The target was a DUF309 domain-containing protein from Acidobacteriota.

Target sequence: MTANEQFQRGVALFNAHKFFEAHEAWEELWLLEPEPEKTFLQGLIQLAAAFHHYRRGNSRGAKSLLAAGLAKLERFPSRHRGLALEELRAQAAAWVLWLGGKDGRHPPPRPEVRVLSAKGGHPSRAVPEKMKPRKRRR

Starting nanobody, numbered sequentially along the chain: QVQLQESGGGLVQPGGSLRLSCAASGSTSHINDMGWYRQAPGKQRELVAAIDKFGTADYADSVKGRFTISRDNAKNTVYLQMNSLKPEDTAVYYCTADDWKRDKIYWGQGTQVTVSS

This is the structural model for those sequences.
């Protein structure tokens, strides 16, 4: 499997909300890639890990990992490695705010990282279905 | 499976320091987060600190600024540096390793930390 195929497999898994599997796919690539892409992959890996924690009822850990991942991704252009990265960063920022808030608002839509078209179009996407935390309180 | 070996607990005066260590062995390839929990007599077990493979740490509010978690991935070992210890930090401290593939958190046997004059 080429590096690009491995990268795109992680994207597909993340968008299917298989966050553990996305984390694993990108981590395998992260082990082999040099900077600055190593930091970019770390950012994506931490976003996947954050949502995995969230689904397991660990909102505190999810917020910490989202914030760390977002900080890494903010070092990169709005379009990077074939992704609409600014859209992903905006989603992550909304989740960080929601996880840190005390207002009881609905969670943001499920996360999705959009793959840019080779034709250079600006595809619009419908807002994903809202995602609620799993209730696994002690 | 995964075995966790803790060390570094003991008795210390208020304001003192201790460094806990915990080494993971066995089937460690799927361990993601490592961390420390503590339990004082009559209280619920609580998170102290957790750390991911990249060194991103999460701390309980009660220990922020005093405790530092760190990790050596080559040794599968997690450390907890505890500074400015208070009597309220007295507890059994448990090492944890979170295996996401098996959906299982492994626990050490615990090490006693006592902060007393």

All structures and binding outcomes described here were computed, and none was measured.

The first mutant carried K101M in the binder's CDR3, where the lysine had only grazed target F20. Predicted affinity decreased, and the starting sequence remained the working design. The mutant could not be placed reliably on the target, and the lysine's marginal contact did not explain the loss.

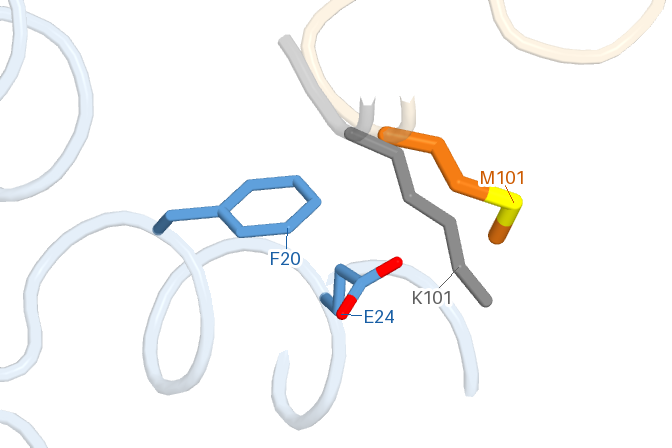
K101M is shown near target F20 and E24, with the old side chain in gray, the new one in orange and target residues in blue. In every panel, a dashed line is a polar contact in that particular model; the discussion ignores those that don't recur across predictions.

In CDR1, N32Y replaced an asparagine that had hydrogen-bonded to target H23. The substitution was predicted to improve binding and entered the working design. The tyrosine packed against target H23 and A49, suggesting that an aromatic ring covering this helical surface was worth more than the small amide's hydrogen bond.

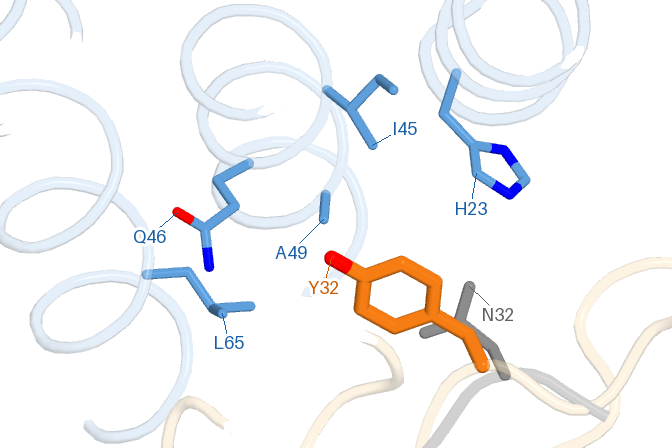
N32Y is shown among target H23, I45, Q46, A49 and L65.

W100M altered a CDR3 tryptophan that had rested against target F20, H23, A49, H52 and H53. This mutant outperformed the working design in silico and replaced it. Methionine kept all those partners except H53, while binder Y32 gained packing against target L65. A slimmer, flexible side chain may have let the neighbouring loops settle more closely while preserving nonpolar contact.

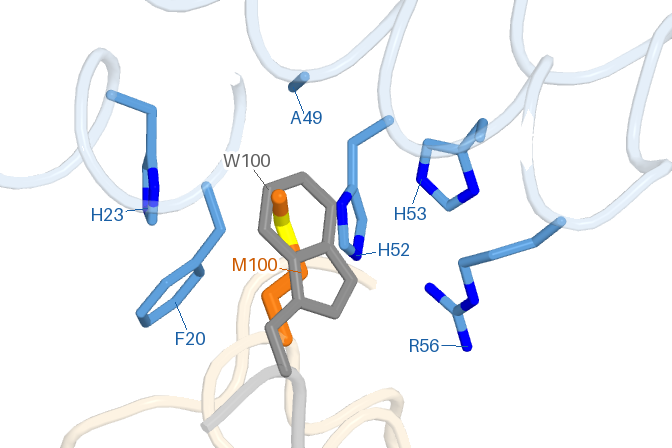
W100M is shown with target F20, H23, A49, H52, H53 and R56.

The next substitution, H30Q, changed a CDR1 histidine that at this stage hydrogen-bonded to target E24. The result was a predicted loss, so histidine was retained. Glutamine found no stable partner on the target, possibly because its flexible amide could not reproduce the hydrogen-bond geometry of the ring.

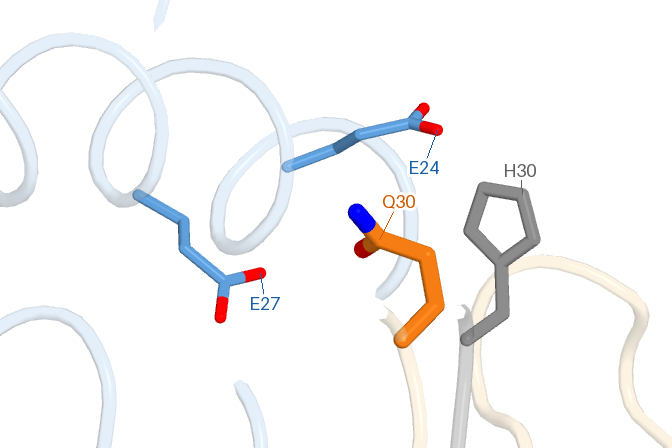
H30Q is shown beside target E24 and E27.

Also in CDR1, D33L exchanged an aspartate hydrogen-bonded to target H53 for leucine. Predicted affinity increased greatly, and the substitution joined N32Y and W100M in the working design. Leucine lay against target H53 and L65. Elsewhere, binder Y32 gained packing against target H53, framework L47 met target R60, and binder M100 formed a backbone hydrogen bond to target H52. Burying a carboxylate costs favourable interactions with water, so a nonpolar side chain probably suited this patch better and allowed the surrounding interface to close.

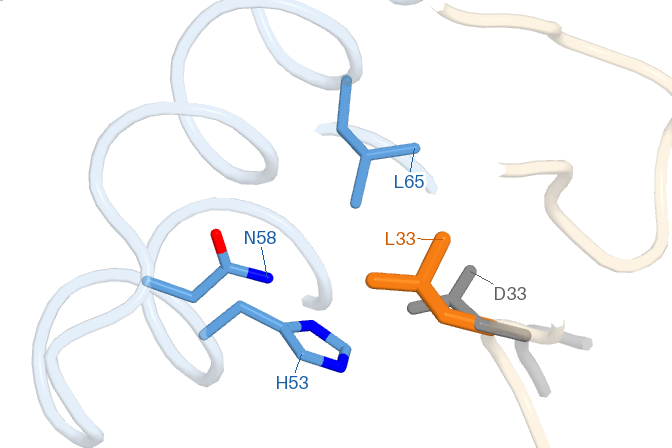
D33L is shown with target H53, N58 and L65.

In CDR2, D52Q lengthened and neutralized an aspartate that had hydrogen-bonded to target Q46 and leaned against target L65. The modelled interface deteriorated severely, and the mutant was discarded. No dependable binding arrangement emerged, leaving the added length and the lost charge as possible causes.

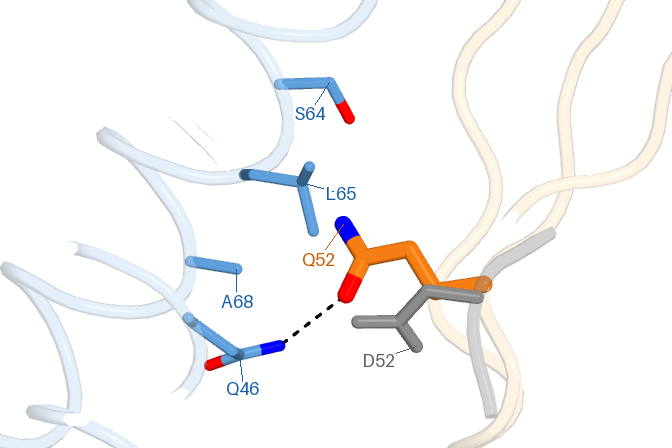
D52Q is shown with target Q46, S64, L65 and A68.

F54G removed the CDR2 ring that had nestled among target W30, Q42, I45 and Q46. A large predicted loss followed, and phenylalanine stayed. The mutant's position on the target was uncertain. Glycine presumably left this largely hydrophobic patch uncovered, and it may also have made the loop more mobile.

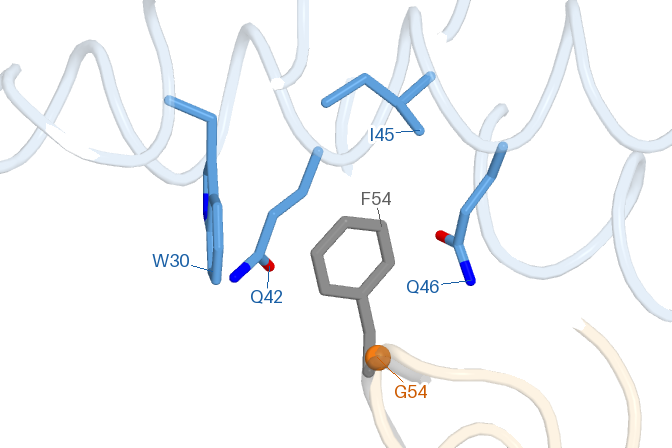
F54G is overlaid on the working design's pose, with target W30, Q42, I45 and Q46.

D52N placed a neutral amide of nearly the same size where the binder's aspartate contacted target Q46 and L65. It was predicted to impair binding greatly and was not kept. This mutant also lacked a well-defined bound orientation. Because asparagine is no longer than aspartate, length alone could not account for the sensitivity of this position, and the charge or the paired acceptor oxygens seemed more likely to matter.

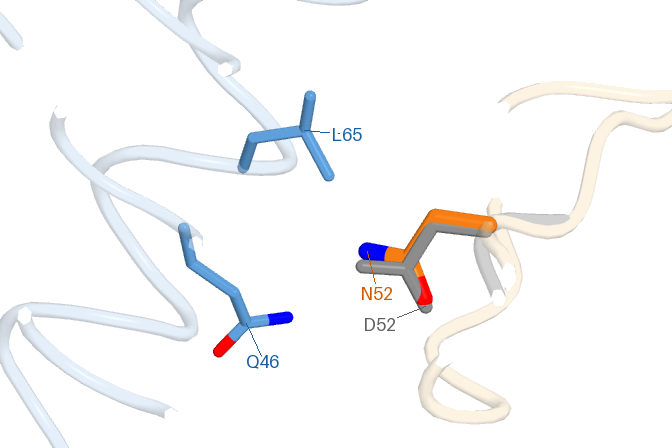
D52N is overlaid on the working design's pose, beside target Q46 and L65.

D58S shortened a CDR2 aspartate that had packed against target R60 and S64 and formed a salt bridge with the arginine. The mutant underperformed in silico by a wide margin and was set aside. Serine only brushed S64, and packing was also lost between binder H30, Y32 and L33 and target F20, H53 and L65, respectively. The salt bridge may therefore have helped to seat CDR1 as well as its own loop.

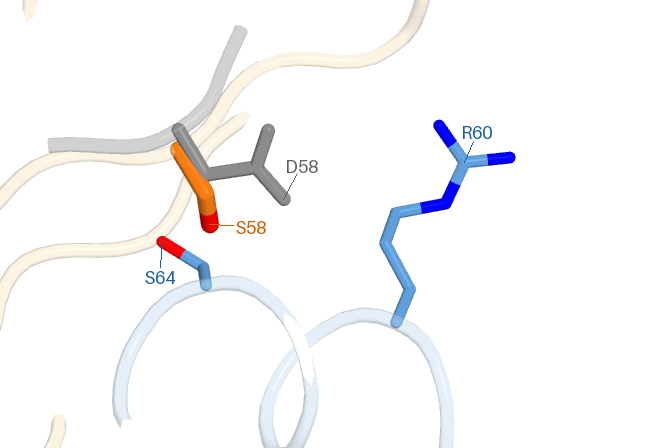
D58S is shown with target R60 and S64.

With D52T, a branched, hydroxyl-bearing residue replaced the binder aspartate adjoining target Q46 and L65. Predicted affinity decreased sharply, leaving the working design unchanged, and the complex could not be modelled with confidence. Glutamine, asparagine and threonine can all form hydrogen bonds, so their shared outcome suggested a need for the carboxylate itself, although it had formed no salt bridge with the target.

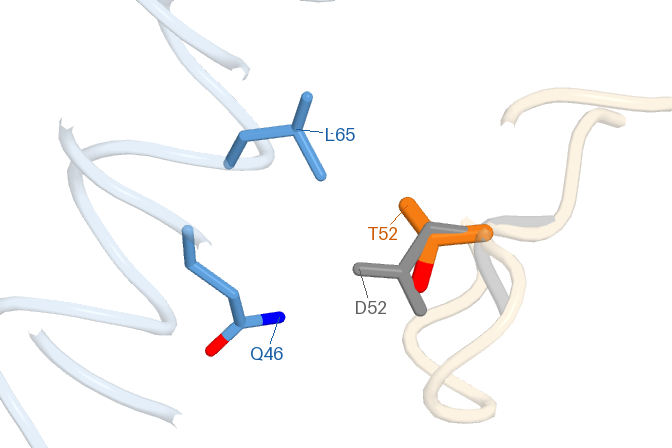
D52T is overlaid on the working design's pose, near target Q46 and L65.

Y32W enlarged the CDR1 aromatic residue that by then touched target H23, A49, H53 and L65. The predicted loss was large, and tyrosine was retained. Tryptophan reached target I45 in place of H53 and kept the other partners. Binder D98 gained a hydrogen bond to target H53, while binder H30 lost its packing against target F20. The bulkier ring probably shifted the loop away from a fit that had suited tyrosine.

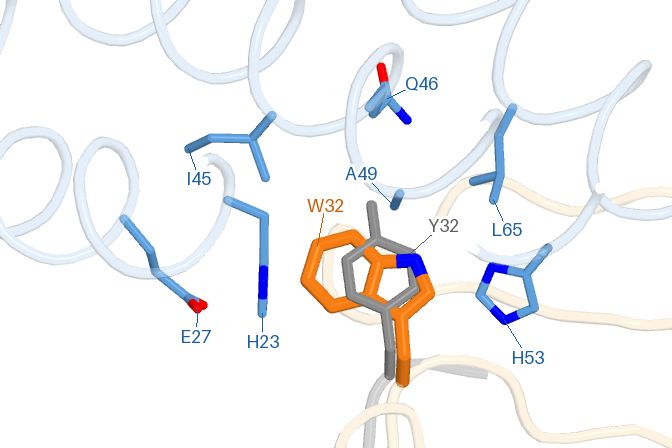
Y32W is shown among target H23, E27, I45, Q46, A49, H53 and L65.

D58E added a methylene group to the binder aspartate that was salt-bridged to target R60 and lay against target S64. The modelled interface deteriorated markedly, so aspartate remained. Glutamate still packed against both residues but formed no salt bridge, and the backbone hydrogen bond from binder Y59 to R60 disappeared. A new hydrogen bond between binder D98 and target H53 did not compensate. Together with D58S, this implied that the position needed both negative charge and the reach of aspartate.

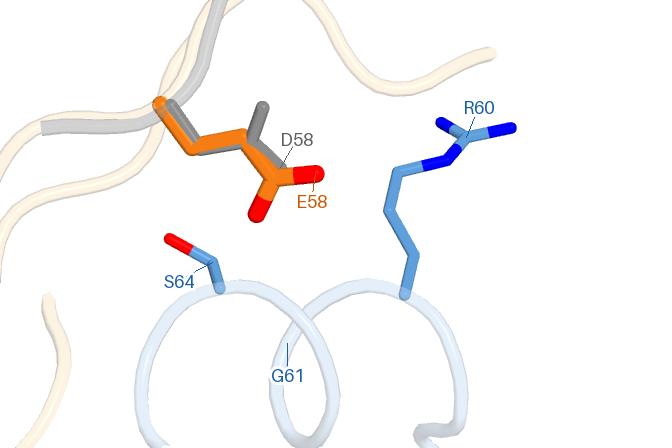
D58E is shown with target R60, G61 and S64.

In CDR3, D98Q replaced an aspartate that had formed a salt bridge with target R56. The substitution was predicted to impair binding severely and was dropped. Glutamine made only glancing contact with target H53 and N58, and binder H30 no longer packed against target F20. Loss of the charge pair was the likeliest cause, though the longer side chain may have contributed.

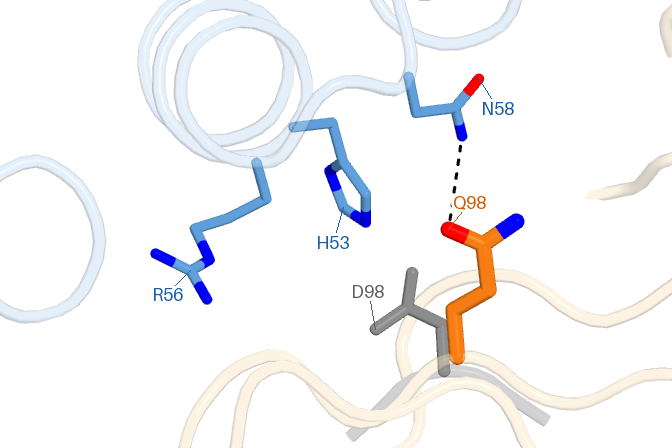
D98Q is shown with target H53, R56 and N58.

L33Y introduced an aromatic ring where the CDR1 leucine sat against target H53 and L65. The mutant greatly underperformed the working design in silico, and leucine was kept. Tyrosine preserved both contacts and added a hydrogen bond to the backbone of target G61. Meanwhile, binder K53 gained a hydrogen bond to target H23 but lost its packing against target E27. The contacts did not readily explain so large a loss, although the extra bulk may have strained the fit.

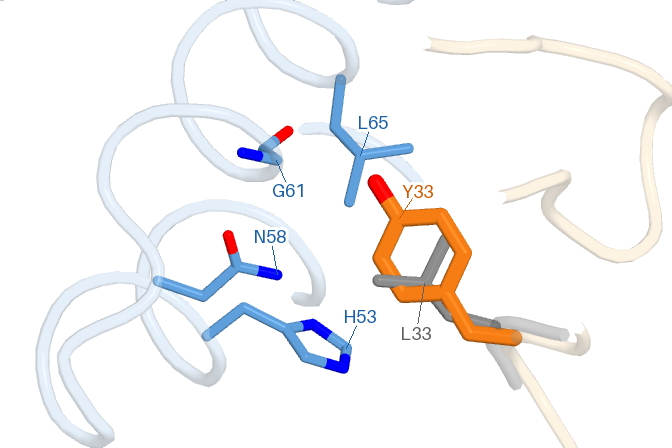
L33Y is shown with target H53, N58, G61 and L65.

Y59Q changed a CDR2 residue that hydrogen-bonded to target R60 through its backbone. Predicted affinity was essentially unchanged, and the working design kept tyrosine. Glutamine made the same bond, as might be expected of an interaction that did not involve the side chain.

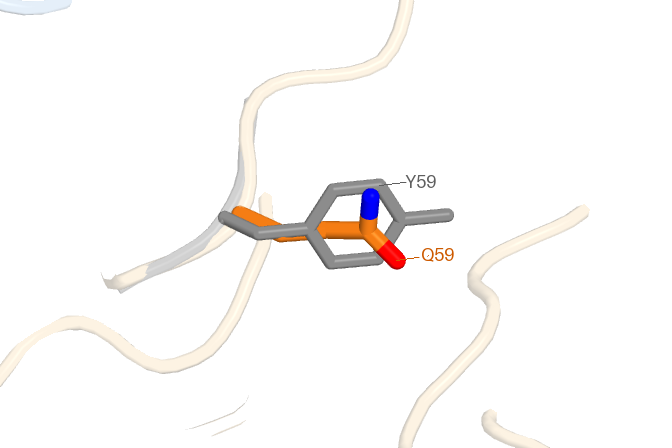
Y59Q is shown alone, with no target residue close enough to be drawn.

The best design overall combined N32Y, D33L and W100M. It showed a large predicted gain over the starting nanobody, and its interface was modelled with confidence.

Final sequence: QVQLQESGGGLVQPGGSLRLSCAASGSTSHIYLMGWYRQAPGKQRELVAAIDKFGTADYADSVKGRFTISRDNAKNTVYLQMNSLKPEDTAVYYCTADDMKRDKIYWGQGTQVTVSS

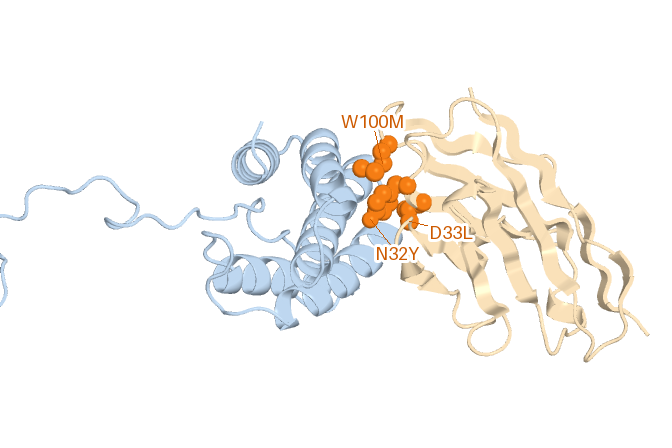
The whole final complex is shown with the target in pale blue, the binder in pale orange and the side chains that differ from the start as orange spheres.

Taken together, the predictions favoured nonpolar and aromatic side chains of well-matched size against the target's helices. Binder Y32, L33 and M100 covered the surface formed by target F20, H23, A49, H52, H53 and L65, while the ring of binder F54 occupied the patch around target W30 and I45. Among the polar contacts, they favoured aspartates at binder positions 52, 58 and 98, facing target Q46, R60 and R56, respectively. Binder H30 and K101 were also preferred to the single alternative tried for each, whereas position 59 tolerated glutamine. The changes to avoid, according to the predictions, were neutralizing those aspartates, lengthening the one at 58, removing the ring at 54, leaving a carboxylate at 33, and using the bulkier options of tryptophan at 32 or 100 and tyrosine at 33.